The target is an HTH cro/C1-type domain-containing protein from Micrococcales, possibly just one domain of it.

Target sequence: MERQTTAGEVLRRAREARRESLRQAAAQLEVAPSHLSRLERGEKSASKELLWRAARYYDLRPEDVGAQDVPEDIREILRAHPEIVWELRQRYGQ

Starting nanobody, numbered sequentially along the chain: EVQLVESGGGLVQAGGSLRLSCVASGIDVEDALLAWYRQPPGNERDWVATIFKTRTFYADSVKGRFTVSRDNAKNTLYLQMNSLEPEDTATYYCWDFVFNIWGQGTLVTVSS

Backbone model:
């Protein structure tokens, strides 16, 4: 089974692709550099607000950074009913 | 701007009934995936029911007692609660999946 990429790993890759230091990225994301470092390494979870700011800053889709937090019961429904996911994407998608 | 406003909470005796409303603006409830959650005092927020189009889903603890529905013309989501038990005491919230928006909540107190 392939290991899921964490939100922190996505953020780290985006920052490194821009060749930015932790200090530079943290300033843009309005967090302390140590806090960003812990988020990127998976030692802390990021707030939804921070994930939305990061998506905008790095020009990523919110879902790619995990900005949507889907409760387990809702995830189970969507997993069992992929047609609902398709319908939502048609109505609200890219 | 998307906004959800709950109402209809109050004090009710065990065995009673209550209907909660959630008026939506900025989205069409007809096309939304909407849910009711509840947060008992001092506890985490628990899922209650979900509706999308004609499809409804319920937590086991409320199945057969609660019914989620909507009125598209009024852009309103409902939760009909029957056979209420003291364990149903909670603040009830409506929630929208697509925009991840919560209402302010409405308090339901079920007395024994």
């Amino acid at each position: 089974m392939e290991r899921q990429t964490t939100a922190g790993e996505v953020l780290r890759r985006a920052r490194e692709a821009r060749r930015e230091s932790l200090r530079q990225a943290a300033a843009q994301l309005e967090v302390a550099p140590s806090h960003l470092s812990r988020l990127e390494r998976g030692e802390k979870s990021a707030s939804k607000e921070l994930l939305w700011r990061a998506a905008r800053y790095y020009d990523l889709r919110p879902e790619d950074v995990g900005a949507q937090d889907v409760p387990e019961d809702i995830r189970e429904i969507l997993r069992a009913h992929p047609e609902i996911v398709w319908e939502l994407r048609q109505r609200y998608g890219q | 701007e998307v906004q959800l406003v709950e109402s209809g909470g109050g004090l009710v005796q065990a065995g009673g009934s209550l209907r909660l409303s959630c008026v939506a603006s900025g989205i069409d409830v007809e096309d939304a995936l909407l849910a009711w959650y509840r947060q008992p005092p001092g506890n985490e927020r628990d899922w209650v029911a979900t509706i999308f189009k004609t499809r409804t889903f319920y937590a086991d603890s409320v199945k057969g007692r609660f019914t989620v529905s909507r009125d598209n013309a009024k852009n309103t989501l409902y939760l009909q609660m029957n056979s209420l038990e003291p364990e149903d005491t909670a603040t009830y919230y409506c929630w929208d999946f697509v925009f991840n928006i919560w209402g302010q909540g409405t308090l339901v107190t079920v007395s024994s």

Nothing here is measured in a lab: every structure is computed, and every effect is called from a prediction of the interface.

The first step makes p.Phe52Ile/p.Phe97Asn, and the predicted verdict is strongly destabilizing for binding. In the starting binder, Phe52 of CDR2 rests on the target's Ile84, Glu87 and Leu88, while Phe97 of CDR3 covers its Val70, Ile74, Leu78 and Leu88. With both rings gone, no reliable pose emerges. Polar asparagine seems ill suited to such a greasy patch, though either replacement could be responsible. The starting design remains the reference.

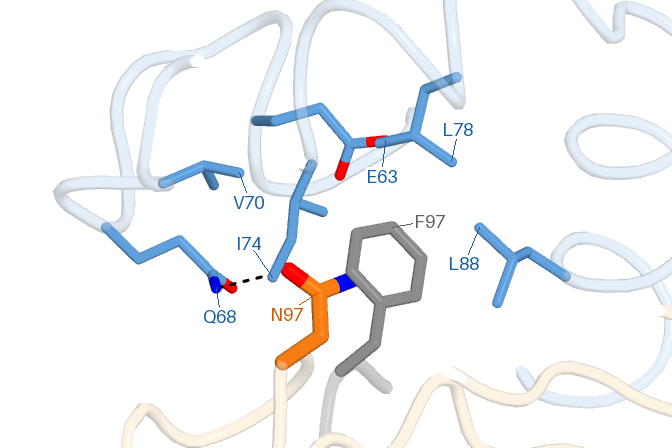
The p.Phe97Asn site with target Val70, Ile74, Leu78 and Leu88, showing the old side chain in gray, the new one in orange and target residues in blue. Dashes in these pictures mark polar contacts in a single prediction; a bond that most other predictions lack is treated as absent in the text.

The modelled interface after p.Asp28Gly/p.Val98Leu is plausibly more stable. Glycine gives up a CDR1 salt bridge to the target's Arg91, and the pose shifts. Where Val98 touched only the target's Tyr92, Leu98 also reaches Ser47 and Lys48, making a backbone-to-backbone hydrogen bond with the latter. The binder's Lys53 gains a salt bridge to target Glu87, while its Phe97 leaves Ile74 and Leu78. The broader CDR3 contact may outweigh the losses, and this pair becomes the reference.

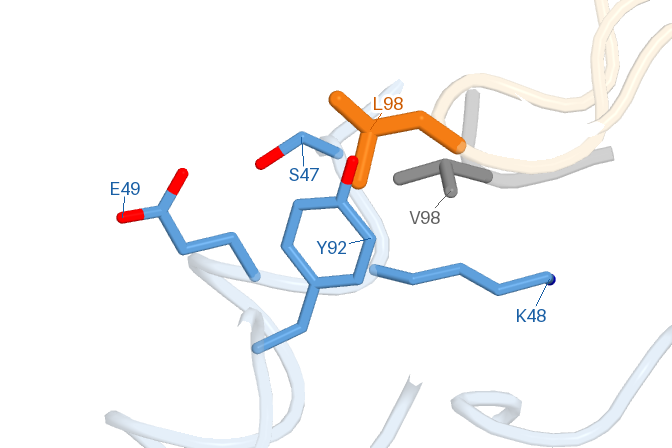
The p.Val98Leu site with target Ser47, Lys48 and Tyr92, the old binder laid onto the new pose.

For this binder, p.Asp31Leu/p.Trp95Phe is predicted to hinder binding severely, and is dropped. The binder's Asp31 paired with target Arg91, and its Trp95 lay across Val70, Pro71 and Ile74. Leucine cannot form that salt bridge, and phenylalanine offers less surface than an indole. The variant has no dependable pose, so its new contacts cannot be read.

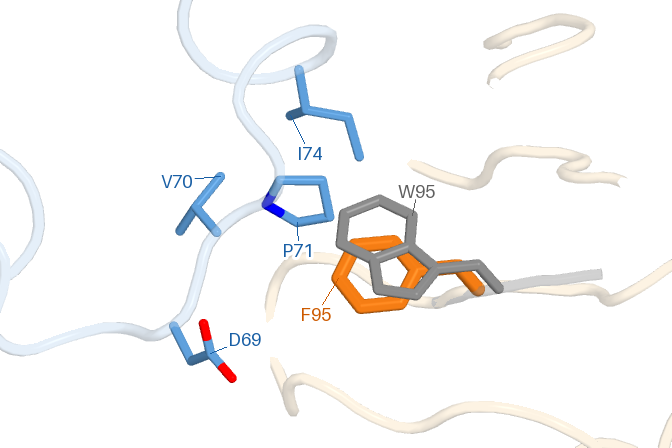
The p.Trp95Phe site with target Val70, Pro71 and Ile74.

The next variant, p.Trp95Met/p.Phe99Ser, is computed to be strongly destabilizing and is also discarded. It removes the indole from the target's Val70, Pro71 and Ile74, along with the ring that leaned on its Ser47. Again the complex cannot be placed with confidence. I suspect a flexible methionine is no substitute for a broad, rigid ring, but the serine may contribute too.

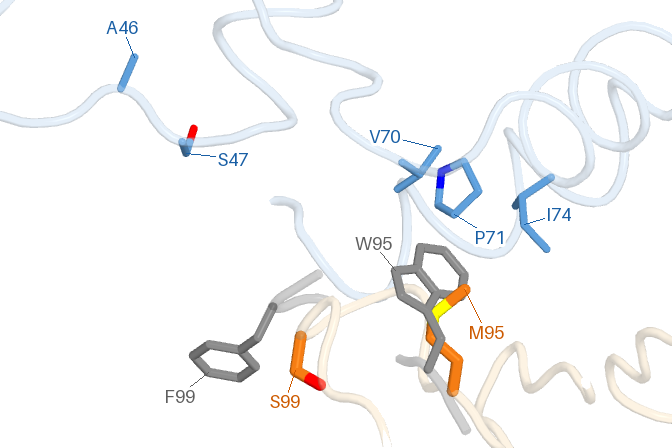
The p.Trp95Met/p.Phe99Ser sites with target Ser47, Val70, Pro71 and Ile74.

After p.Phe52Tyr/p.Asn100Ser, the predicted interface looks more stable. The binder's Tyr52 keeps the old packing on target Ile84, Glu87 and Leu88 and adds hydrogen bonds to Glu87 and Arg91, as suits a ring bordered by charges. In CDR3, Asn100 only grazed the target's Asp69, whereas Ser100 hydrogen-bonds to its Lys48. Either gain could offset the loss of the binder's Asp31 salt bridge. Both replacements enter the reference.

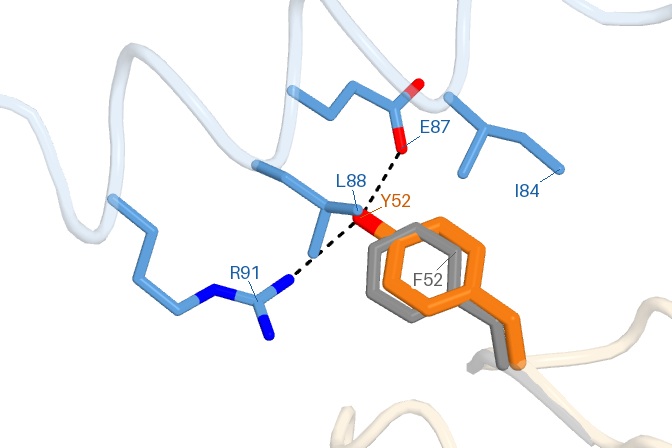
The p.Phe52Tyr site with target Ile84, Glu87, Leu88 and Arg91.

Introducing p.Leu98Tyr/p.Ser100Asn is expected to hinder binding greatly, so the reference stands. The binder's Tyr98 keeps contact with target Tyr92 and reaches Trp52 and Gln68, but loses leucine's contact with Ser47 and backbone bond to Lys48. Asn100 merely brushes the target where serine made a hydrogen bond, and the binder's Tyr52 lets go of Arg91. The extra aromatic surface apparently cannot make up for these polar contacts.

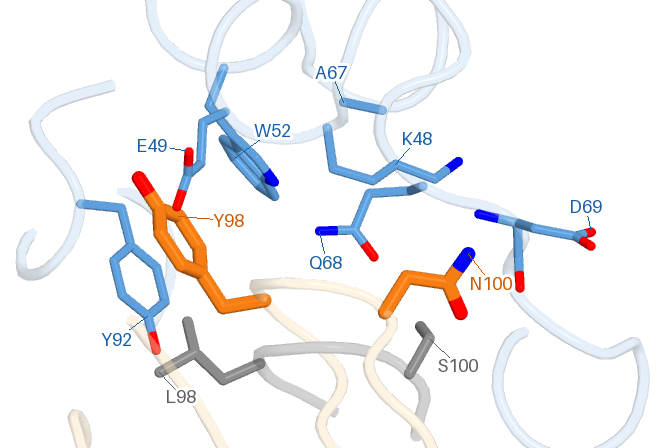
The p.Leu98Tyr/p.Ser100Asn sites with target Lys48, Trp52, Gln68, Asp69 and Tyr92.

With p.Asp31Tyr/p.Arg55Leu, the computed verdict is destabilizing, and the pair is set aside. The binder's Tyr31 lies against target Arg91 in place of a backbone hydrogen bond, and its Leu55 trades a salt bridge with Glu83 for packing on Ile84. The binder also loses the Tyr52 bond to Arg91 and the Phe57 contact with Ile84. The new side chains may be unsettling useful neighbours.

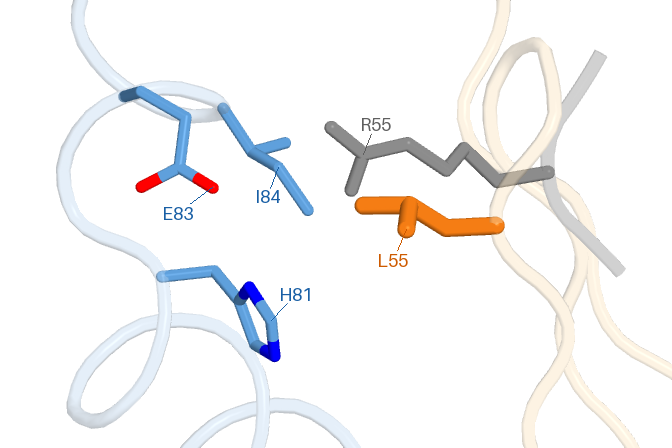
The p.Arg55Leu site with target His81, Glu83 and Ile84.

The interface after p.Asp31Thr/p.Arg55Asn is predicted to be about as stable as before, leaving the reference unchanged. The binder's Thr31 preserves the backbone bond to target Arg91, while its Asn55 gives up Glu83 and hardly reaches Ile84. That salt bridge therefore looks dispensable, and its loss alone probably does not explain the previous step.

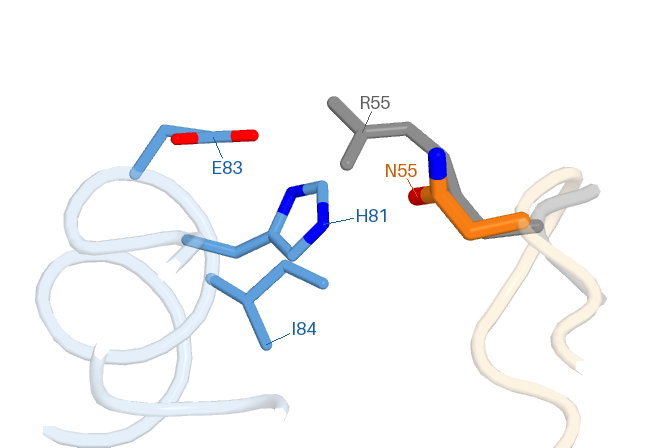
The p.Arg55Asn site with target His81, Glu83 and Ile84.

For this binder, p.Lys53Thr/p.Phe97Tyr is predicted to help binding. Lys53 paired with the target's Glu87 but also sat near the like charge of Arg91; threonine makes no lasting contact, removing both attraction and repulsion. Tyr97 retains target Val70, Leu88 and Tyr92, adds Leu78, and moves its backbone bond and some packing from Lys48 to Gln68. The binder's Leu98 and Ser100 lose their bonds to Lys48, but Leu98 settles on target Trp52 and Phe99 moves onto Lys48. Charge relief or a better seated CDR3 could explain the gain, and both replacements join the reference.

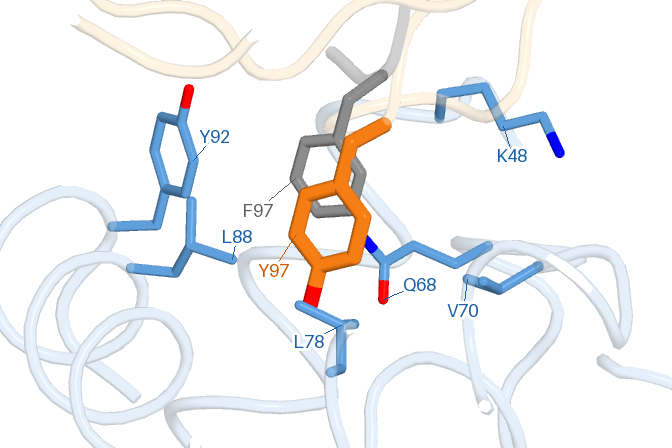
The p.Phe97Tyr site with target Lys48, Gln68, Val70, Leu78, Leu88 and Tyr92.

The variant p.Leu33Phe/p.Tyr97Ala comes out strongly destabilizing in the prediction and is not kept. The binder's Leu33 and Tyr97 both touched target Leu88, and now no convincing pose is found. Alanine presumably leaves the hydrophobic patch uncovered, while phenylalanine in CDR1 may crowd it.

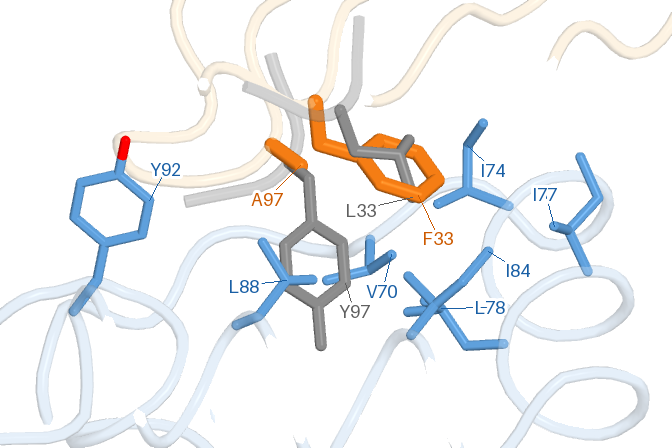
The p.Leu33Phe/p.Tyr97Ala sites with target Val70, Leu78, Leu88 and Tyr92.

The modelled complex after p.Tyr52Met/p.Ser100Glu is far less stable, with no trustworthy pose, so the reference holds. Methionine cannot reproduce tyrosine's hydrogen bonds to target Glu87 and Arg91. The binder's Ser100 had come to rest against target Gln68 and Asp69, bonding to the Asp69 backbone, and glutamate would bring extra bulk and a like charge there. Either could be costly.

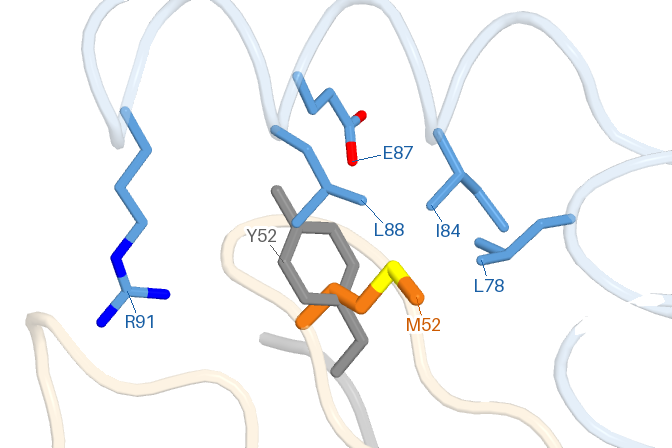
The p.Tyr52Met site with target Ile84, Glu87, Leu88 and Arg91.

Making p.Thr53Ser/p.Leu98Phe is expected to hinder binding, and neither is retained. Binder position 53 has no steady contact before or after. Phe98 packs on the target's Trp52 and Tyr92 as leucine did and keeps the backbone bond to Gln68, while another moves from Trp52 to Lys48. These similar contacts do not explain the decline.

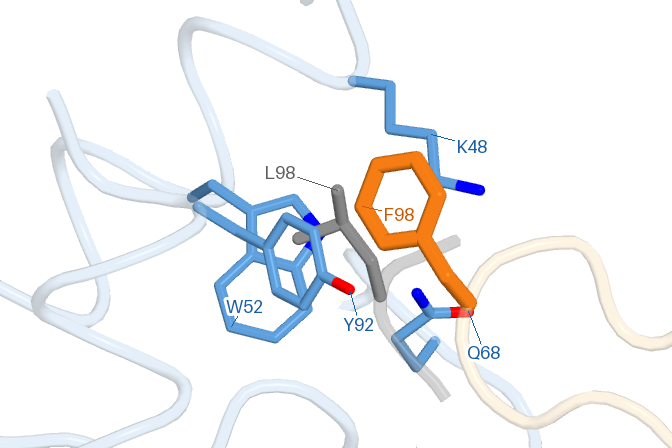
The p.Leu98Phe site with target Lys48, Trp52, Gln68 and Tyr92.

For p.Asp31Gln/p.Tyr97Ser, the predicted verdict is strongly destabilizing, and the reference is unchanged. The binder's Gln31 stays well engaged, exchanging a regained salt bridge to target Arg91 for a hydrogen bond and adding a backbone bond to Tyr92. Ser97, however, scarcely reaches target Leu88 and abandons tyrosine's other partners, while the binder's Leu98 and Phe99 lose their packing on Trp52 and Lys48, respectively. This suggests that the ring at 97 also supports the loop around it.

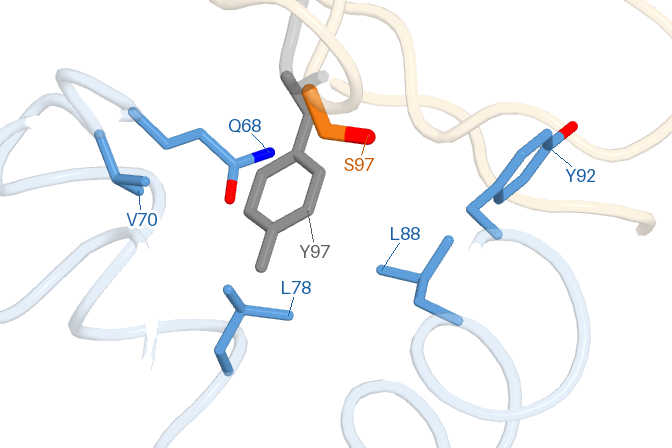
The p.Tyr97Ser site with target Gln68, Val70, Leu78, Leu88 and Tyr92.

After p.Leu98Val/p.Ser100Asn, the computed interface is much less stable, and the pair is discarded. Both restore starting residues. The shorter Val98 keeps the target's Gln68 and Tyr92 but loses its Trp52, and Asn100 only skims Gln68 and Asp69, without serine's hydrogen bond. The binder's Tyr97 also slips from target Tyr92 toward Trp52. Leucine's reach and serine's compactness may both matter.

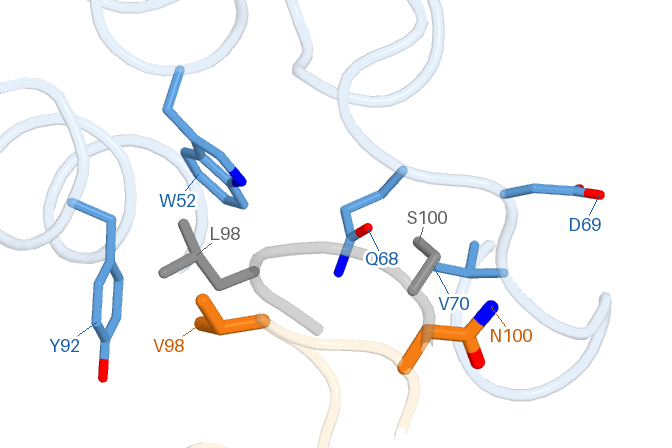
The p.Leu98Val/p.Ser100Asn sites with target Trp52, Gln68, Asp69 and Tyr92.

For this binder, p.Thr50Tyr/p.Trp95Arg is predicted to hinder binding badly, and is not carried forward. Its Thr50 fitted against target Ile74 and Ile77, and its Trp95 against Val70, Pro71 and Ile74. No credible pose remains, perhaps because a bulky ring and a positive charge are both forced onto a close-fitting nonpolar surface.

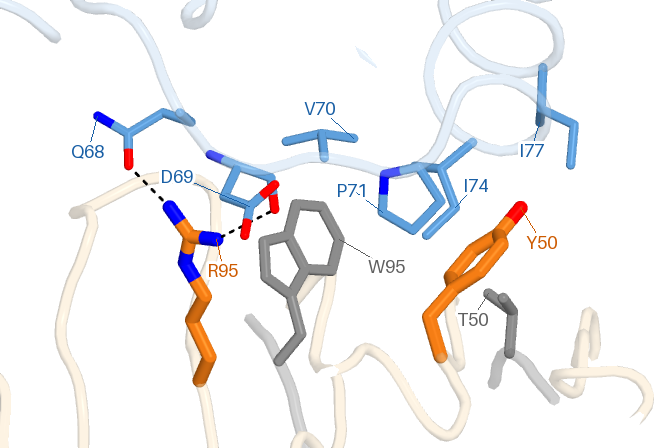
The p.Thr50Tyr/p.Trp95Arg sites with target Val70, Pro71, Ile74 and Ile77.

The variant p.Thr53Val/p.Phe99Met is computed to be destabilizing, so the reference stays. Val53 just grazes the target's Arg91, where threonine had no steady partner. Phe99 spanned the target's Lys48, Glu49 and Trp52, but methionine holds only Trp52. The smaller footprint is the likelier cause.

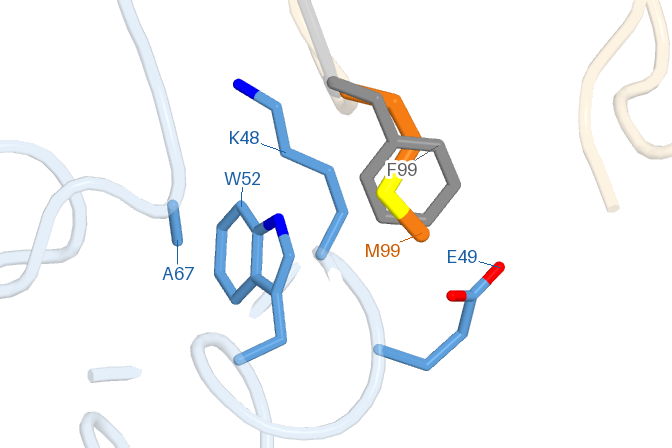
The p.Phe99Met site with target Lys48, Glu49 and Trp52.

The best design overall carries p.Asp28Gly/p.Phe52Tyr/p.Lys53Thr/p.Phe97Tyr/p.Val98Leu/p.Asn100Ser. Its predicted binding is far better than that of the start, although confidence in the interface is only moderate.

Final sequence: EVQLVESGGGLVQAGGSLRLSCVASGIGVEDALLAWYRQPPGNERDWVATIYTTRTFYADSVKGRFTVSRDNAKNTLYLQMNSLEPEDTATYYCWDYLFSIWGQGTLVTVSS

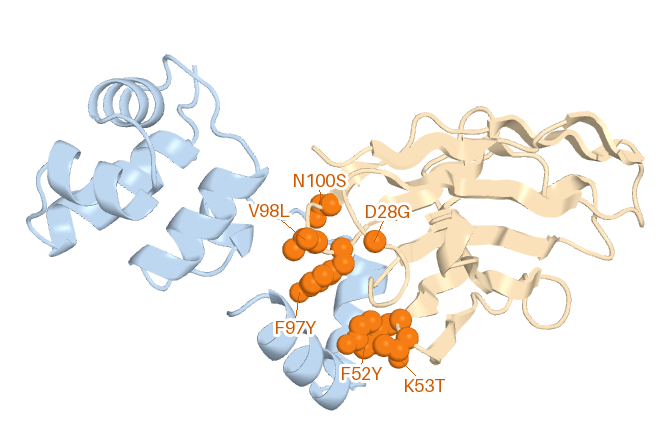
The whole final complex, with the target in pale blue, the binder in pale orange and side chains that differ from the start as orange spheres.

Replacements always came in pairs, so individual preferences remain inferences. The predictions favor broad aromatic cover of the target's hydrophobic helical face: the binder's Trp95 over Val70, Pro71 and Ile74, and its Tyr97 over Val70, Leu78, Leu88 and Tyr92. The binder's Leu33, Tyr37, Trp47, Thr50 and Phe57 extend this packing. At the charged edge, they favor a hydrogen-bonding ring at binder position 52, facing target Glu87 and Arg91, with a neutral threonine at 53. Along CDR3 they favor leucine at 98 against the target's Trp52 and Tyr92, phenylalanine at 99 across its Lys48, Glu49 and Trp52, and a small serine at 100 beside Asp69.

Binder positions 31 and 55 tolerate small polar residues, so their charges appear optional. The predictions argue against replacing Trp95, removing the ring at 52, 97 or 99, shortening or enlarging Leu98, and putting a larger or acidic side chain at 100.